The target was a leucine-rich repeat protein from Paenibacillaceae. Its site lay near the N-terminus of the chain shown, where a β-strand, its flanking loops and a short helical stretch faced a 69-residue minibinder.

Target sequence: MLGQLVNLRTLELEEVSLSNLEFLRNCPNLQRVKLKDSSIQDASALAMLESLHSLELSGCPNLGKLEELGKSASLRKITASFAQFALLKDRFDRKIDFSTITGSMTDEEDEIWYAYLKS

Starting binder sequence: RRRRRFRRRSRRTVSEAIPEVFDEFDPDARVQGLRAQQRGDGALEIRLYVETADGLVEYELVVALRREQ

In silico complex, binder last:
């Protein structure tokens, strides 16, 4: 109870470096998270958020334990680099909206990505 | 109702400072958005977007961070 923001719907972190995201347990209704130019040693708390629908990652190559996102029952849309998409694409029991990739892709990467979008 | 500079804290890490804003507000307060950004001088800017009867109000906190410990 103490320290909860029950109405928090969006969180944006920019240019920060964190060891973890455990404080998000105080935000039960958080729906959208954007991480920009940030690093997090253990990002697995994102997977425990019951309302998280949309995750946007930009300039965040150093997000540890990101593969744990496959445990999320609520995530539906992820904006990420190709490397992060490749890490995550087969970890969910449902199709995730990966329609936006940040950064560039080689032709081989683009083929993999497009095959996912068509499936 | 543009921006309100609320207060400044010191001697916190980023990991400590961000969750501490939760203690500044009633859990039922309509804080709908939070943005945290570290400045070039090392201070942490935290912006809170609070829904009021007159619309969305932005609060700004600037926190001096602890480098060690």
């Amino acid at each position: 109870m103490l320290g909860q923001l029950v109405n928090l719907r969006t969180l944006e972190l920019e240019e920060v470096s964190l060891s973890n995201l455990e404080f998000l347990r105080n935000c039960p209704n958080l729906q959208r998270v954007k991480l920009k130019d940030s690093s997090i040693q253990d990002a697995s708390a994102l997977a425990m958020l019951e309302s998280l629908h949309s995750l946007e990652l930009s300039g965040c190559p150093n997000l540890g334990k990101l593969e744990e996102l496959g445990k999320s029952a609520s995530l539906r849309k992820i904006t990420a680099s190709f490397a992060q998409f490749a890490l995550l694409k087969d970890r969910f029991d449902r199709k995730i909206d990966f329609s936006t990739i940040t950064g560039s892709m080689t032709d081989e990467e683009d083929e993999i990505w497009y095959a996912y979008l068509k499936s | 109702r543009r921006r309100r500079r609320f207060r400044r804290r010191s001697r916190r890490t980023v990991s400590e400072a961000i969750p501490e804003v939760f203690d500044e507000f009633d859990p039922d307060a309509r804080v709908q958005g939070l943005r945290a950004q570290q400045r070039g001088d090392g201070a942490l800017e935290i912006r809170l977007y609070v829904e009021t009867a007159d619309g969305l109000v932005e609060y700004e906190l600037v926190v001096a961070l602890r480098r060690e410990q």

In the starting model, a binder strand running from Q32 to Q38 paired with target residues R9 to E14 through backbone hydrogen bonds. The loop before it followed target Q4 to L8, and a binder helix rested against target L5, L18, F23 and nearby residues.

All structures and binding effects here were model predictions, and experiments might show something different. Each round introduced mutations into the best binder so far, called the parent sequence, and was judged against it.

## Round 1: L34Y and R35H

L34Y and R35H, both in the binder strand, gave a large predicted loss. L34 had packed against target L11, while R35 had formed salt bridges with target E12 and E14. Tyrosine is bulkier than leucine and histidine is mostly uncharged, so either could have been responsible. The variant could not be placed reliably on the target.

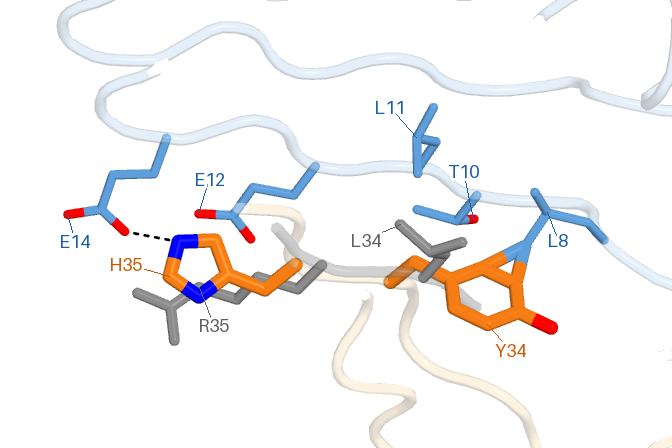
L34Y and R35H near target L11, E12 and E14, with old side chains in gray, new ones in orange and target residues in blue. Here and below, any dashes link polar atoms that lie close in one sampled model; the description keeps to bonds found in a majority of the models.

## Round 2: I18L and F22Y

With I18L and F22Y in the helix, predicted binding was greatly reduced. I18 had lain against target F23, and the F22 ring against target G3, L5, N26 and C27. An added hydroxyl may have suited that patch poorly, but no dependable binding geometry emerged to check this.

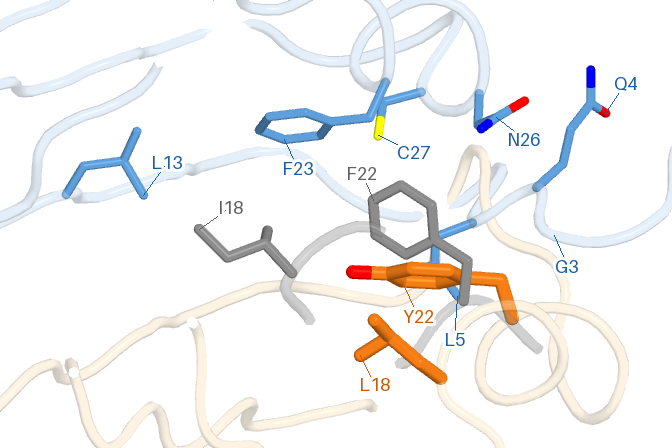
F22Y and I18L near target L5, F23, N26 and C27, with the variant laid onto the earlier design's pose.

## Round 3: P19K and A36T

P19K with A36T came out far behind in the prediction. Helix residue P19 had touched target F23, and strand residue A36 had made backbone hydrogen bonds with target E12 and E14. Lysine brought charge toward an aromatic surface and threonine added bulk, but the modelled complex was too uncertain to implicate either.

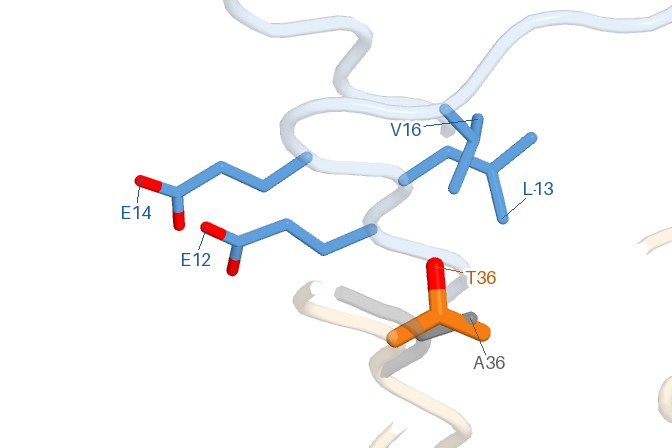
A36T beside target E12, L13, E14 and V16.

## Round 4: L34I and R35F

The strand mutations L34I and R35F were predicted to impair binding severely. They reshaped the side chain that had met target L11 and removed the charge that had paired with target E12 and E14. The model settled on no convincing arrangement, so the new contacts were unknown.

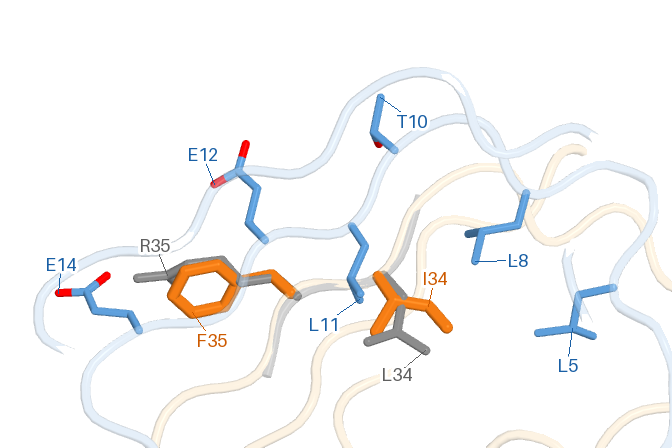
L34I and R35F near target L8, L11, E12 and E14.

## Round 5: R35V and A36K

R35V and A36K were expected to reduce affinity. Valine could not keep the salt bridges of R35 to target E12 and E14, and lysine was much longer than the alanine it replaced. Whether its charge reached either glutamate was unclear, because the binder's position was again uncertain.

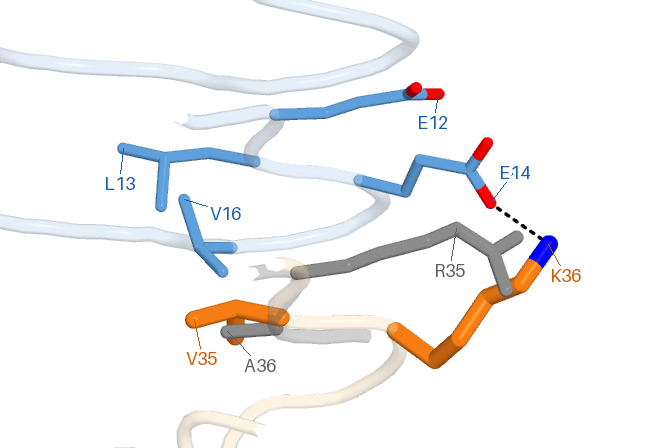
R35V and A36K alongside target E12, L13, E14 and V16.

## Round 6: D23M and Q37N

D23M and Q37N left predicted binding essentially unchanged. In the helix, D23 had only grazed target L2 and G3, and the methionine merely brushed target M1. In the strand, asparagine packed against target E14 as glutamine had, consistent with a conservative exchange of neutral amides. The starting design remained the parent sequence.

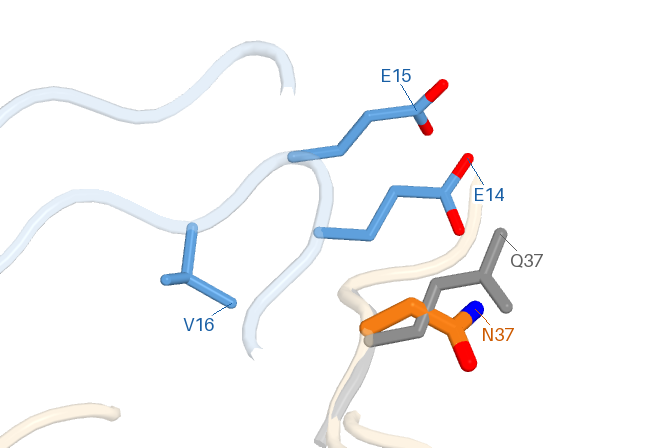
Q37N next to target E14, E15 and V16.

## Round 7: I18K and L34M

A large predicted loss followed I18K and L34M. The first put a charge where isoleucine had packed against target F23, and the second put a more flexible chain where leucine had met target L11. Both could have loosened hydrophobic packing, although there was no trustworthy complex to inspect.

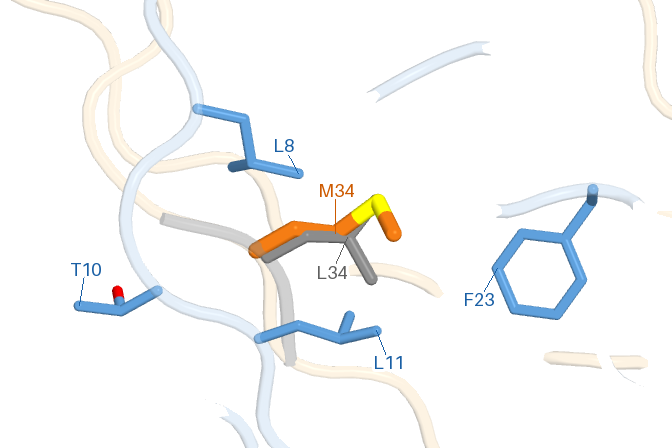
L34M with target L8, T10, L11 and F23.

## Round 8: P27E and D28N

Predicted binding was about the same with the loop mutations P27E and D28N. P27 had packed against target Q4 and bonded to the V6 backbone, while the D28 backbone had bonded to target N7. Neither replacement kept a persistent contact, suggesting that these interactions contributed little to this parent. The pair was not retained.

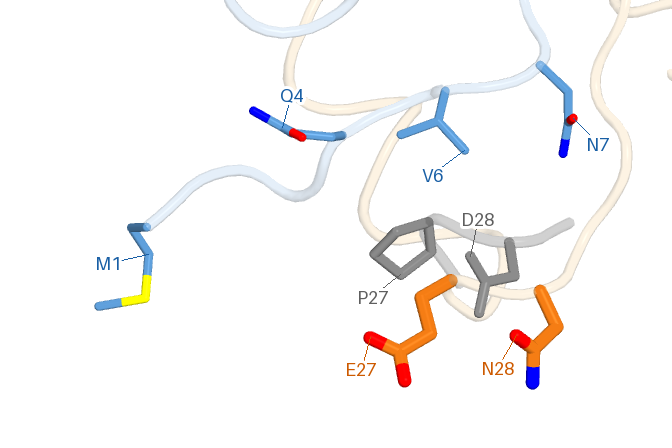
P27E and D28N near target Q4, V6 and N7.

## Round 9: R35F and Q38E

R35F together with Q38E was expected to reduce affinity sharply. R35 had paired with target E12 and E14, and the Q38 backbone had bonded to target E14. Removing a positive charge while adding a negative one plausibly disfavored this acidic stretch, though the variant had no well-defined placement.

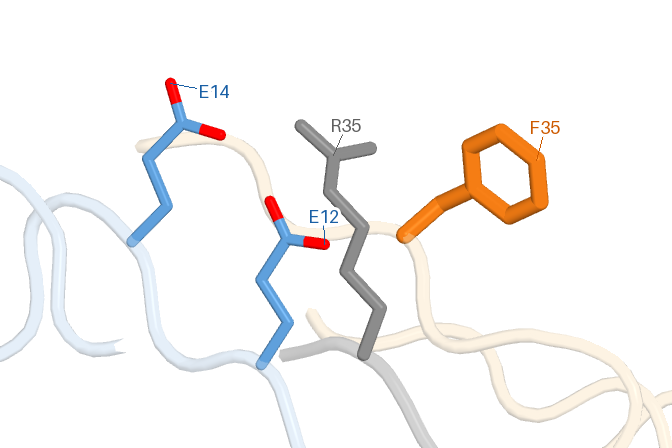
R35F near target E12 and E14, with the variant laid onto the earlier design's pose.

## Round 10: S15G and Q37R

S15G and Q37R were predicted to improve binding. R37 kept the packing against target E14 and added a salt bridge with target E15, while R35 lost its bridge to E14. Helix position 15 made only glancing contacts before and after. Arginine's reach and charge offered the likelier explanation, although neither mutation was tested alone. This variant became the parent sequence.

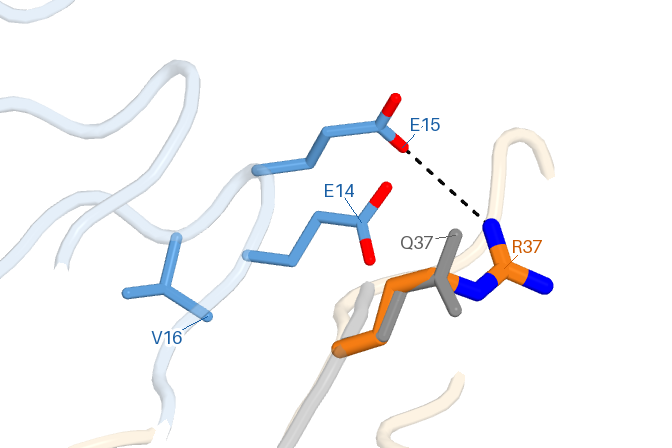
Q37R facing target E14, E15 and V16.

## Round 11: A29H and Q32D

With A29H and Q32D, the binder fell far behind in the prediction. D32 kept the backbone pairing with target R9 and T10 and gained a salt bridge with R9. In the loop, however, H29 lost the backbone hydrogen bond that alanine had made to target N7. The new charge pair evidently did not guarantee a predicted gain.

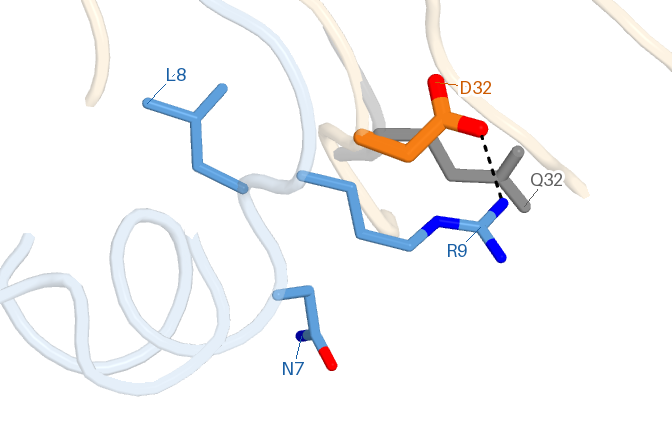
Q32D beside target N7, L8 and R9.

## Round 12: R30Q and L34V

Predicted binding was reduced by R30Q and L34V. Loop position 30 stayed at the fringe of target N7. V34 preserved leucine's packing against target L8 and L11 and its backbone bonds to target T10 and E12. The contacts did not explain the loss, though the shorter valine may have filled the space less well.

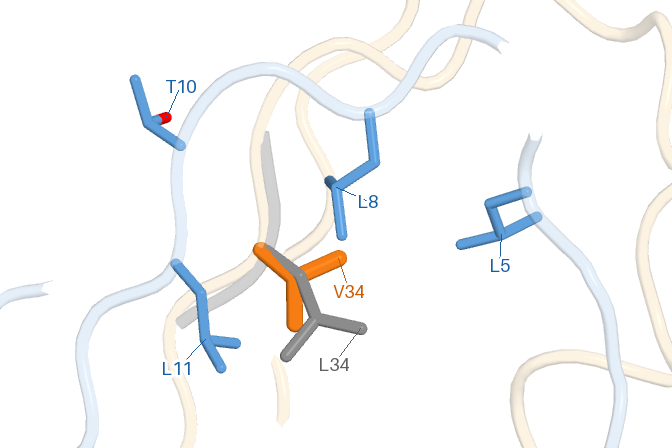
L34V among target L5, L8, T10 and L11.

## Round 13: L34I and R35F

L34I and R35F, now on the round 10 parent sequence, produced a predicted loss. I34 retained leucine's contacts, and F35 exchanged the salt bridge with target E12 for packing against E12 and E14. Elsewhere, binder R30 gained contact with target N7, while binder V14 lost contact with target V16. The effects of the two mutations could not be separated.

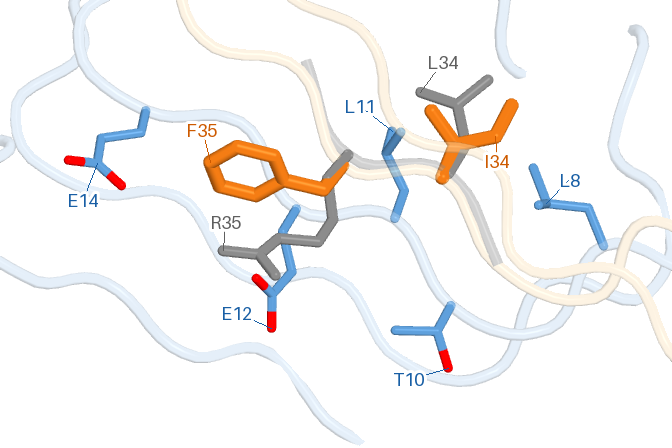
L34I and R35F against target L8, L11, E12 and E14.

## Round 14: P27G and A29N

The loop pair P27G and A29N came out behind in the prediction. G27 lost proline's packing against target Q4, and its backbone bond shifted from target V6 to Q4. N29 still bonded to target N7. Since similar contacts had vanished without predicted cost in round 8, glycine's flexibility or the larger side chain at 29 may have mattered more.

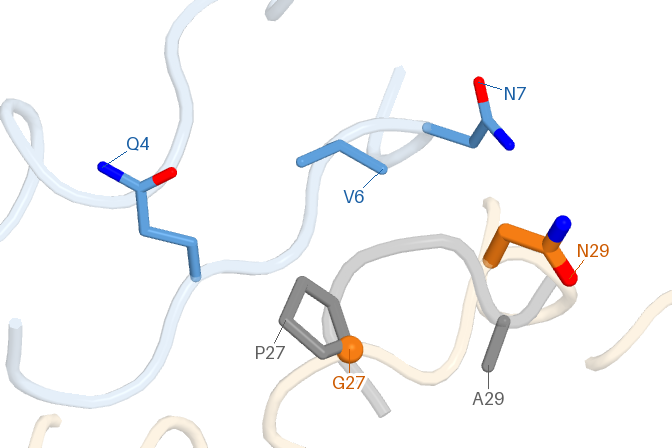
P27G and A29N along target Q4, V6 and N7.

## Round 15: Q32R and R35F

Q32R and R35F were expected to enhance affinity. R32 kept the backbone bonds to target R9 and T10, despite bringing a like charge close to R9. F35 gave up the salt bridge with target E12 and packed against E12 and E14, perhaps covering their aliphatic portions.

Neither mutation could be credited alone, but the result suggested that L34I had contributed to the predicted loss in round 13. Both mutations were carried forward.

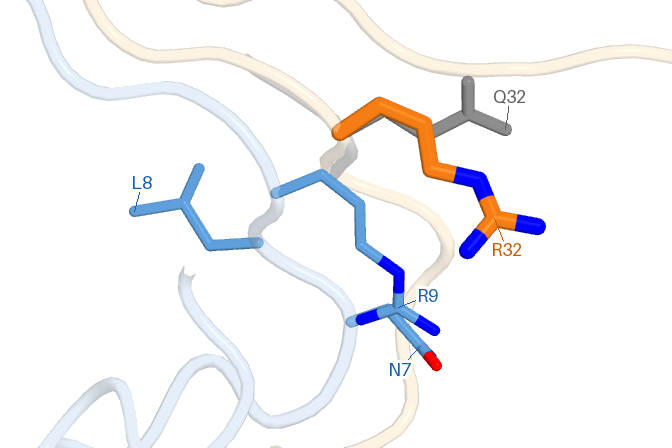
Q32R close to target N7, L8 and R9.

## Round 16: G33S and L34I

G33S and L34I caused a large drop in predicted binding. Like glycine, S33 only skimmed target L8 and T10, and I34 kept the contacts of leucine. The losses lay farther away, between binder F22 and target N26, binder P27 and target V6, and binder D28 and target N7. Isoleucine branches closer to the backbone than leucine and may have shifted how the binder sat.

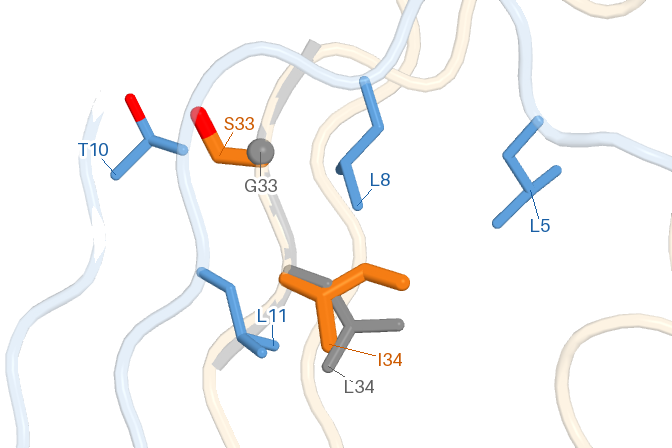
L34I and G33S near target L5, L8, T10 and L11.

## Round 17: P19L and G33T

P19L and G33T yielded a predicted gain. L19 kept proline's contact with target F23 and also reached target N26, and T33 packed against target T10, which glycine had scarcely touched. Binder V14 lost contact with target V16.

Leucine generally suits a helix better than proline, and threonine suits a strand better than glycine, so both packing and backbone preference may have helped. The pair joined the parent sequence.

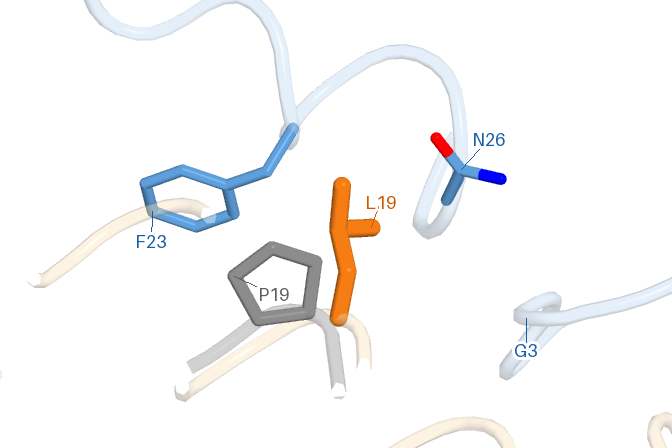
P19L with target G3, F23 and N26.

## Round 18: L34I and Q38R

L34I with Q38R was predicted to impair binding greatly. I34 again kept its local contacts. Q38 had packed against target V16 and bonded to the S17 backbone, whereas R38 turned to target E15 for packing and a backbone contact. In the helix, F22 lost target N26 and C27, and D23 lost its bond to the target G3 backbone. As in round 16, a small displacement of the binder may have been involved.

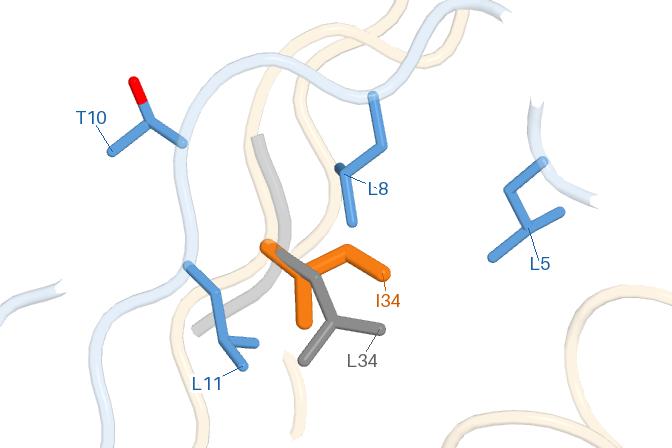
L34I near target L5, L8, T10 and L11.

## Round 19: A29H and R30E

Predicted binding was much reduced with A29H and R30E. H29 lost the backbone bond to target N7, as in round 11, while position 30 remained marginal. Binder F22 also lost its packing against target G3, N26 and C27. Histidine may have distorted the loop, although the charge reversal could also have contributed.

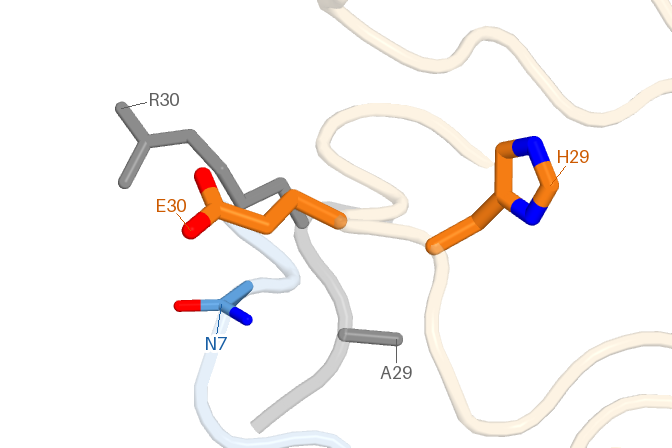
A29H and R30E beside target N7.

## The resulting design

The best design was the round 17 variant, carrying S15G, P19L, Q32R, G33T, R35F and Q37R. Its interface was modelled with confidence, and it came out far ahead of the starting binder in the prediction.

Final binder sequence: RRRRRFRRRSRRTVGEAILEVFDEFDPDARVRTLFARQRGDGALEIRLYVETADGLVEYELVVALRREQ

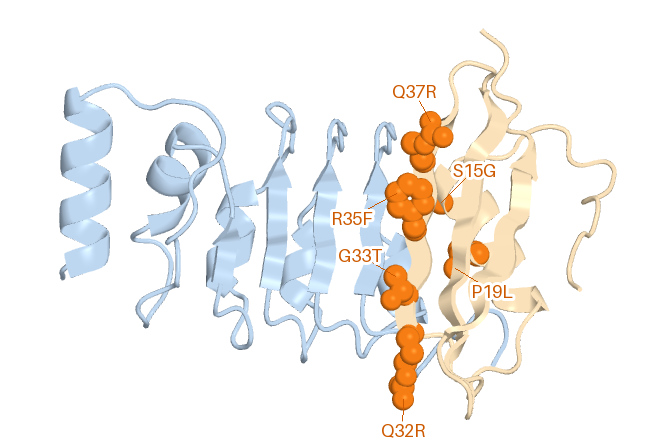
The whole final complex, with the target in pale blue, the binder in pale orange and side chains that differ from the start as orange spheres.

## What the predictions favored

The predictions favored a binder strand paired with target R9 to E14, with leucine at position 34 against target L8 and L11. Every variant that replaced L34 came out behind, even with isoleucine, although each carried a second mutation. The preferred strand also had threonine at 33 against target T10, phenylalanine at 35 over E12 and E14, alanine at 36, arginine at 37 for E15, and glutamine at 38 reaching V16 and S17.

In the helix, the predictions favored hydrophobic side chains: V14 against target L18, I18 and L19 against target F23, and F22 against target G3, L5, N26 and C27. In the loop, they favored keeping A29, whose backbone bonded to target N7.

Changes to avoid, with the caveat that all were tested in pairs, included lysine at 18 or 19, tyrosine at 22, glycine at 27, histidine at 29, larger residues at 36 and charged residues at 38. Charge matching alone was a poor guide, since the variant with aspartate at 32 beside target R9 came out far behind in the prediction, while the one with arginine came out ahead.